# Editing a minibinder against a Calocera cornea cysteine proteinase

The binder covers a surface made largely of loops and one helical stretch on a cysteine proteinase from Calocera cornea HHB12733. All structures and binding outcomes here are computed, and none is measured.

Target sequence: MPLDAARIVPGLYLVLSYRMQKGTYHWLIVSTAEGVSPFCFHAAQIPGWHYERKIWDMARSQTSVIGVKIGEYIDANTVDAVLAPVPMSTPAEEGDVEFTCRIWVRAAIRHLHSLGMINCPNVDDLQAEANRLANLHAQDVSLGRFGGVYVSSFSA

Starting binder, 89 residues: NEPSLAELVAQLSDSQRAEVEREAILAFLAVRRGNPELLAQVLSGFDQLERGAPDPESAETFRRLRELFERLAGEGPEALEEEIARAFQ

Modelled complex:
């Protein structure tokens, strides 16, 4: 199991999952609590960039590297209603950067923050935290050891 | 003589390539971890893709992918990593 289920409390999480290119990850938002189906929310590239919400358990996935709690639990229907309209394109505040799953998640987090659903005033700090933590665990996860479960210092 | 991973996935639709990429990551992790149960799941996944293929060309491609991943798994995780990088980079 890449993430230790015993360390996962109910919450809204940023999850980074394993990719073959070193130092890069797939980025997902996850809503999870006891007794409910866990869901992920992300931009999927194939076939063409689109928003996807699906049942997905970061504690059972073979590719989870880290989970970072970014806020309190919000039910999946509420998260879906807020995140589904987030565009599949690079927002102006990112400049001339190619659209990726990470760019979508950054926009999703800014939107959640703007609605008061999380308190994440600086998504760059959260990104730096998440990348640092994932880089510490990626090799261990590739060897079948647990990844990490954390509470963010930059989002609540 | 045998086709590369890149050559085989070039024959597939975008959605089929995405399914193969997911199996490829799992195959790499299975071999690197020395996990034969996970490797068996990957090979079964290719069997399921073959059975669900919409045409005989795709079915043949999935059968060849199964054989390729089984061979590469026997060569070690570095061989898999190189093939996956060339096919999906």
């Amino acid at each position: 199991m890449p993430l230790d289920a015993a360390r996962i409390v109910p919450g809204l999480y940023l999850v980074l999952s394993y990719r073959m290119q070193k130092g890069t990850y797939h980025w997902l938002i996850v809503s999870t609590a006891e007794g409910v189906s866990p869901f992920c929310f992300h931009a999927a590239q194939i076939p063409g960039w689109h928003y996807e919400r699906k049942i997905w358990d970061m504690a059972r996935s073979q590719t989870s590297v880290i989970g970072v709690k970014i806020g309190e639990y919000i039910d999946a229907n509420t998260v879906d209603a807020v995140l589904a309209p987030v565009p599949m394109s690079t927002p102006a505040e990112e400049g001339d950067v190619e659209f990726t799953c990470r760019i979508w998640v950054r926009a999703a987090i800014r939107h959640l923050h703007s609605l008061g659903m999380i308190n994440c005033p600086n998504v760059d700090d959260l990104q730096a935290e998440a990348n640092r933590l994932a880089n510490l665990h990626a090799q261990d996860v590739s060897l079948g050891r647990f990844g990490g479960v954390y509470v963010s210092s930059f989002s609540a | 003589n045998e086709p590369s991973l890149a050559e085989l996935v070039a024959q597939l639709s975008d959605s089929q390539r995405a399914e193969v990429e997911r199996e490829a990551i799992l195959a790499f992790l299975a071999v690197r971890r020395g996990n034969p149960e996970l490797l068996a799941q990957v090979l079964s996944g290719f069997d399921q893709l073959e059975r669900g293929a919409p045409d005989p060309e795709s079915a043949e491609t999935f059968r060849r992918l199964r054989e390729l991943f089984e061979r590469l798994a026997g060569e070690g995780p570095e061989a898999l990593e190189e093939e996956i990088a060339r096919a999906f980079q």

The binder's helix 2 makes most of the starting contacts, lying across target Y18, M20, I46, Q62 and V141 to G144. Each candidate edits the running best and is compared with it. Residues belong to the binder unless marked as the target's.

## D to G at position 14, E to Y at 21, F to H at 28

In helix 2, D14 grazes target I46, E21 has no lasting contact, and F28 rests on target Y18 and M20. Predicted binding is stronger, and the candidate becomes the running best.

Y21 packs on target I46, H28 hydrogen-bonds to target Y18 while retaining M20, and G14 skims target P47. The added packing and hydrogen bond may both contribute.

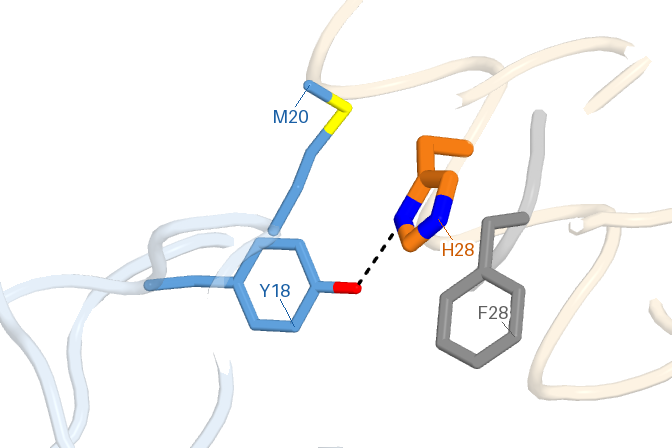
F to H at position 28 beside target Y18 and M20, with old side chains gray, new ones orange and target residues blue. Throughout, dashed lines are the polar contacts of just the one model drawn; the text follows the consensus of the predictions, so the two can differ.

## R to E at position 22, I to F at 25, R to E at 33, E to K at 81

R22 lies near the like-charged target K54. I25 packs on target Y18 and M20, E81 also touches M20, and R33 hydrogen-bonds to target Q62 and the V141 backbone. The candidate underperforms badly in silico.

No reliable pose emerges, so neither the added bulk nor any of the three charge reversals can be singled out.

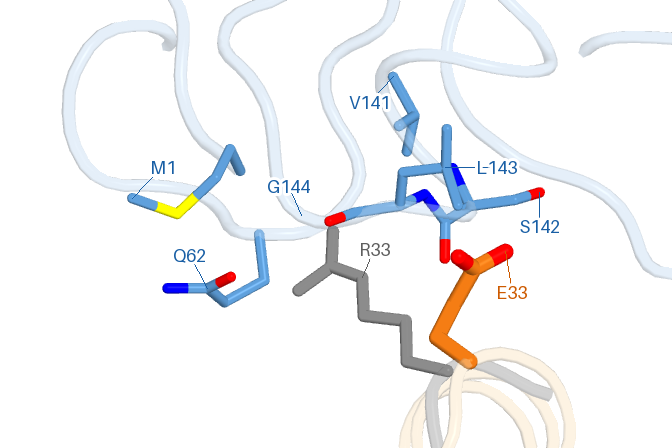
R to E at position 33, overlaid on the earlier pose near target Q62, V141 and S142.

## R to Q at position 17, R to D at 22

R17 brushes target I46 and P47, while R22 still neighbors target K54. The pair is expected to enhance affinity and is carried forward.

Q17 keeps the same faint contacts, D22 only grazes the lysine, and L38 now packs on target Q62. Relief of charge repulsion is a plausible explanation.

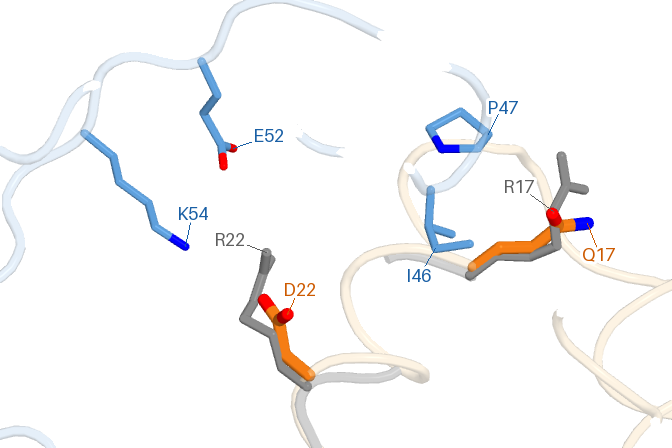
R to D at position 22 and R to Q at 17, with target I46, P47 and K54.

## G to D at position 14, Q to R at 17, L to F at 38, A to V at 85

G14 and Q17 skim the target's I46–P47 loop, L38 in helix 3 meets target Q62, and A85 has no steady partner. Predicted binding is essentially unchanged, so the running best stands.

D14 packs on target P47, F38 retains Q62, and R17 and V85 make only glancing contacts. Restoring the original residues at 14 and 17 has no evident cost in this combination.

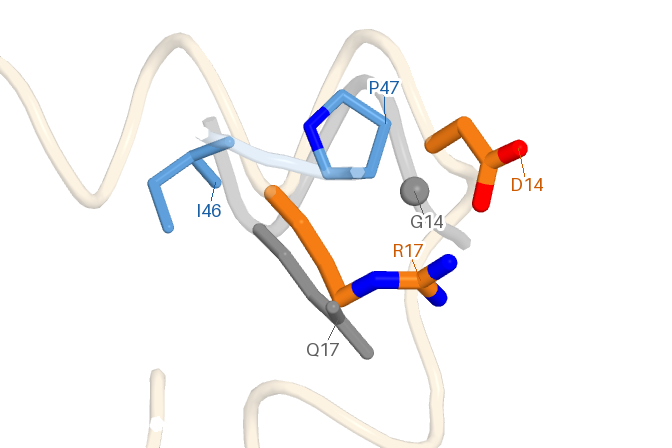
Q to R at position 17 and G to D at 14, near target I46 and P47.

## L to F at position 38, Q to R at 41, L to I at 80, I to V at 84

L38 contacts target Q62, and I84 in helix 5 contacts target M20. Q41 and L80 have no steady partners. This candidate outperforms the running best in silico and replaces it.

I80 joins V84 against target M20, F38 keeps Q62, and R41 remains unengaged. Better hydrophobic packing around the methionine may be responsible, especially as F38 also appears in the previous, neutral candidate.

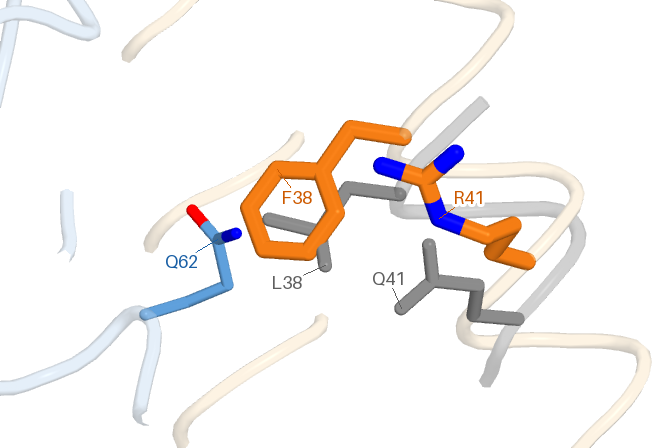
L to F at position 38 and Q to R at 41, with target Q62.

## A to F at position 18, I to F at 25

A18 sits against target I46, and I25 against target Y18 and M20. Predicted binding is much weaker.

The complex has no dependable pose. Either ring could be too large for an already packed site.

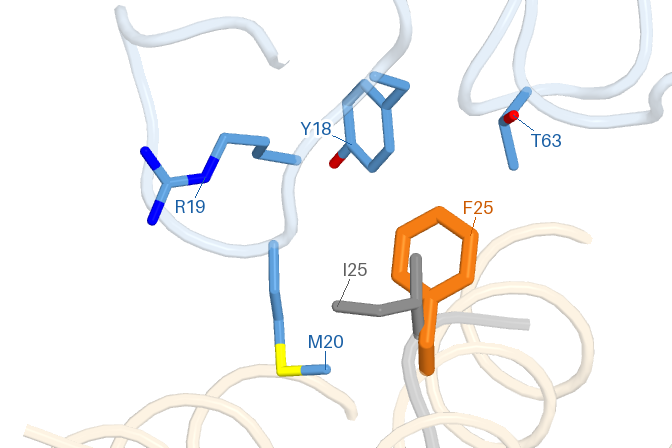
I to F at position 25, near target Y18, M20 and T63.

## E to P at position 2, S to A at 44, G to E at 52

E2 in the N-terminal loop, and S44 and G52 in helix 3, have no lasting target contacts. The candidate performs about equally in silico and is not kept.

The replacements also stay clear of the target, which probably explains the tie.

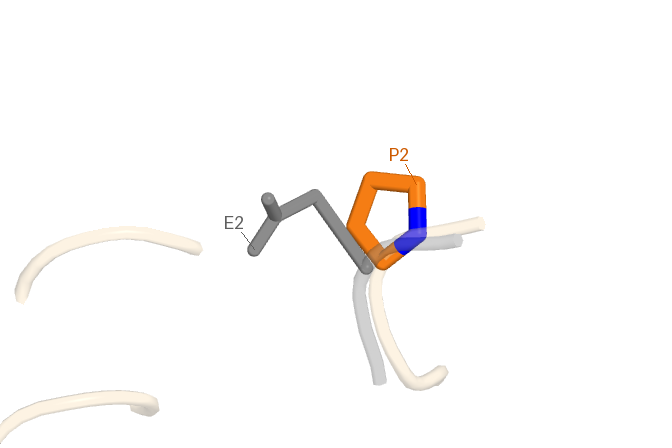
E to P at position 2, with no target residue close enough to draw.

## H to I at position 28, R to H at 32

H28 hydrogen-bonds to target Y18 and packs on M20, while R32 lies near the positive target K22. These edits are expected to reduce affinity sharply.

I28 retains target M20 but cannot form the hydrogen bond, and H32 only brushes target Y18 and S142. I25 and I80 both lose M20, suggesting a wider disturbance of the packing.

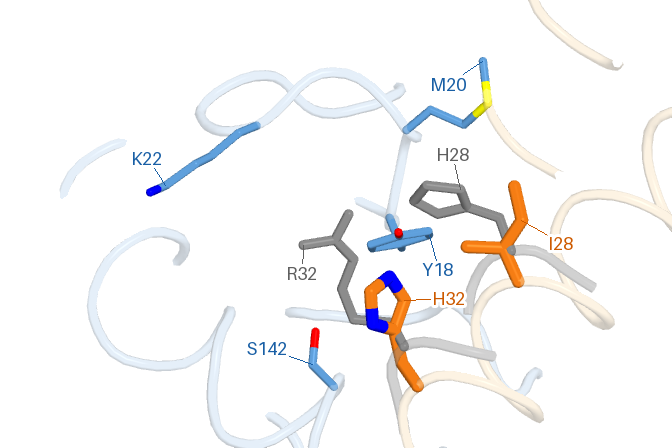
H to I at position 28 and R to H at 32, with target Y18, M20, K22 and S142.

## G to M at position 14, I to Y at 25, R to N at 32

G14 grazes target P47, I25 covers target Y18 and M20, and R32 neighbors target K22. Predicted binding is far weaker.

No trustworthy pose results. Crowding by another aromatic residue at 25 is plausible, although the other edits may contribute.

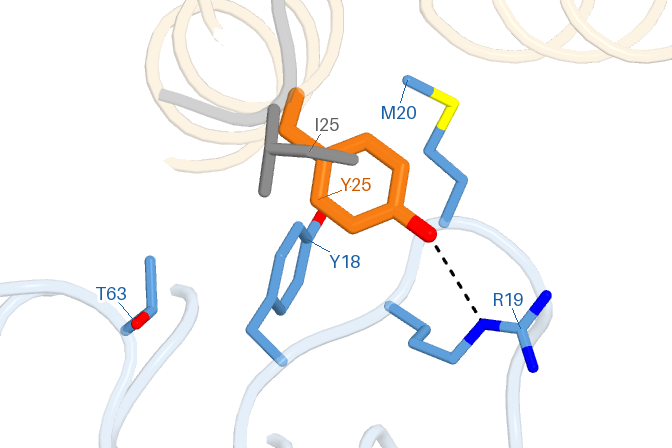
I to Y at position 25, near target Y18, M20 and T63.

## L to F at position 26, L to I at 29, F to Y at 88

L26 skims target Q62 and T63, L29 spans target Y18, Q62 and V141, and F88 in the C-terminal loop meets target I46. In silico, the candidate underperforms by a wide margin.

F26 packs on target Q62 and Y88 retains I46, but I29 keeps only Y18. Branching nearer the backbone may cost it the reach of leucine.

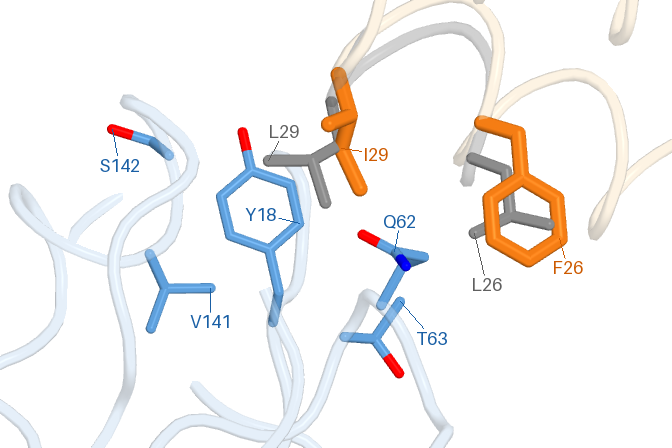
L to I at position 29 and L to F at 26, with target Y18, Q62, T63 and V141.

## I to V at position 25, R to K at 32, F to L at 38, V to F at 84

I25 touches target Y18 and M20, R32 is near target K22, F38 meets target Q62, and V84 rests on target M20. The set is expected to reduce affinity.

L38 and F84 keep their partners, and K32 grazes target Y18 and S142. V25 loses target M20, suggesting that valine is too short here.

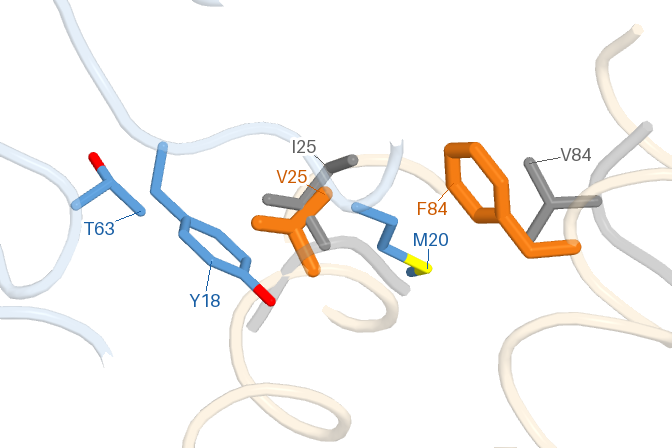
I to V at position 25 and V to F at 84, with target Y18, M20 and T63.

## L to V at position 29, R to E at 32

L29 bridges target Y18, Q62 and V141, and R32 sits near target K22. Predicted binding is markedly weaker.

E32 removes the like-charge pairing and hydrogen-bonds to target Y18, yet V29, like isoleucine, retains only Y18. Lost packing may outweigh the polar gain, or arginine itself may matter.

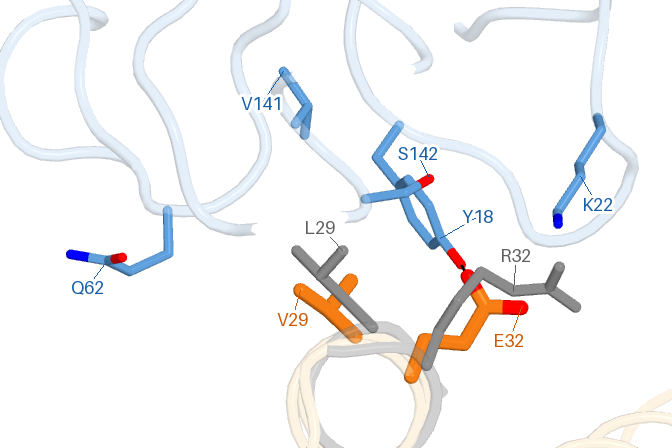
L to V at position 29 and R to E at 32, with target Y18, K22, Q62 and V141.

## H to F at position 28, R to L at 33

H28 hydrogen-bonds to target Y18. R33 bonds to target Q62 and the V141 backbone, and packs on target M1, S142 and G144. A large reduction in affinity is expected.

The binder finds no credible pose, and neither new side chain can hydrogen-bond. Because the starting design accommodates F28, leucine at 33 is the likelier cause, though it is not tested alone.

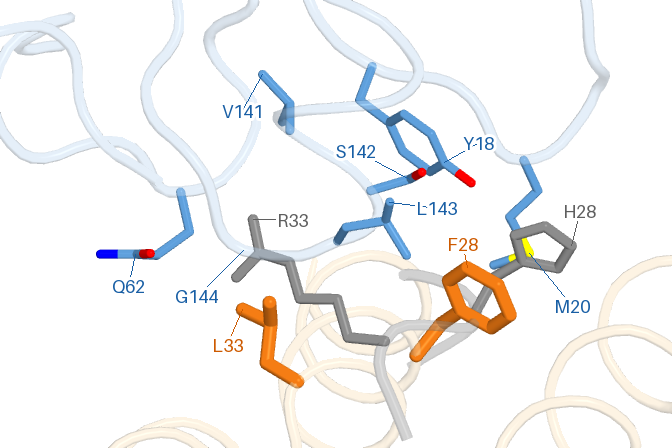
R to L at position 33 and H to F at 28, with target Y18, M20, Q62 and V141.

## R to Q at position 33, R to Q at 64, E to D at 78

R33 hydrogen-bonds to target Q62 and the V141 backbone, while R64 in helix 4 and E78 in helix 5 lack steady contacts. Predicted binding is stronger, making this the running best.

Q33 gives up target Q62 and M1 but keeps the backbone bond and the packing on S142 and G144. Q64 and D78 remain unengaged. R32 now packs on target Y18 and hydrogen-bonds to S142, which may more than offset L29 losing target Q62.

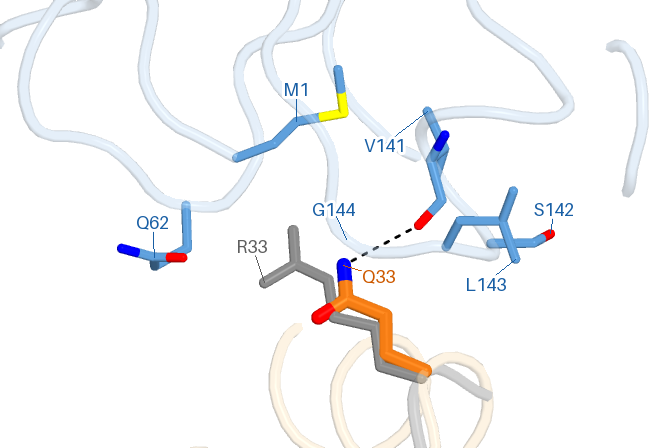
R to Q at position 33, with target Q62, V141, S142 and G144.

## I to W at position 25, H to V at 28, E to S at 81

All three original residues touch target M20, and I25 and H28 also engage target Y18. The candidate underperforms severely in silico.

No convincing pose is found. Excess bulk at 25 and the loss of hydrogen bonding at 28 are both possible causes.

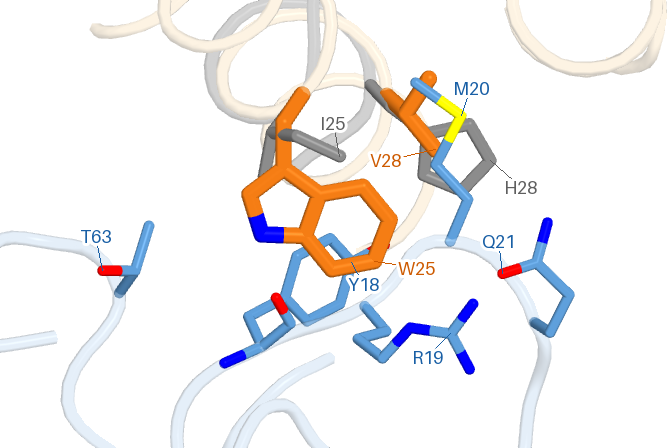
I to W at position 25 and H to V at 28, overlaid on the earlier pose near target Y18 and M20.

## The final design and the target's preferences

The overall best is the candidate that introduces Q33, Q64 and D78. It also inherits G14, Q17, Y21, D22, H28, F38, R41, I80 and V84. Its interface is confidently modelled, and predicted binding is far stronger than at the start.

Final binder: NEPSLAELVAQLSGSQQAEVYDEAILAHLAVRQGNPEFLARVLSGFDQLERGAPDPESAETFRQLRELFERLAGEGPDAIEEEVARAFQ

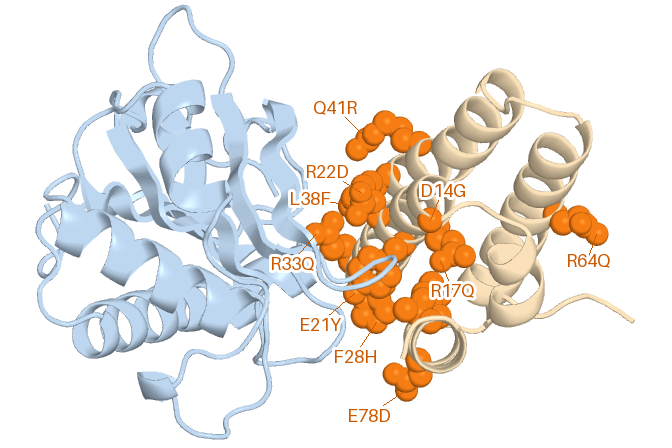
The final complex, with the target pale blue, the binder pale orange and side chains that differ from the start as orange spheres.

Because edits always come in groups, preferences at single positions are inferences. Around target Y18 and M20, the predictions favor a mid-sized aliphatic I25, a hydrogen-bonding H28, the reach of L29, and compact hydrophobic support from I80 and V84. Near target V141 and S142, they favor a long R32 and a hydrogen-bond donor at 33, particularly glutamine. A18, Y21 and F88 cover target I46, and F38 rests on target Q62.

The predictions argue against aromatic rings or valine at 25, β-branched residues at 28 and 29, replacing R32, leucine or glutamate at 33, and a positive charge facing target K54.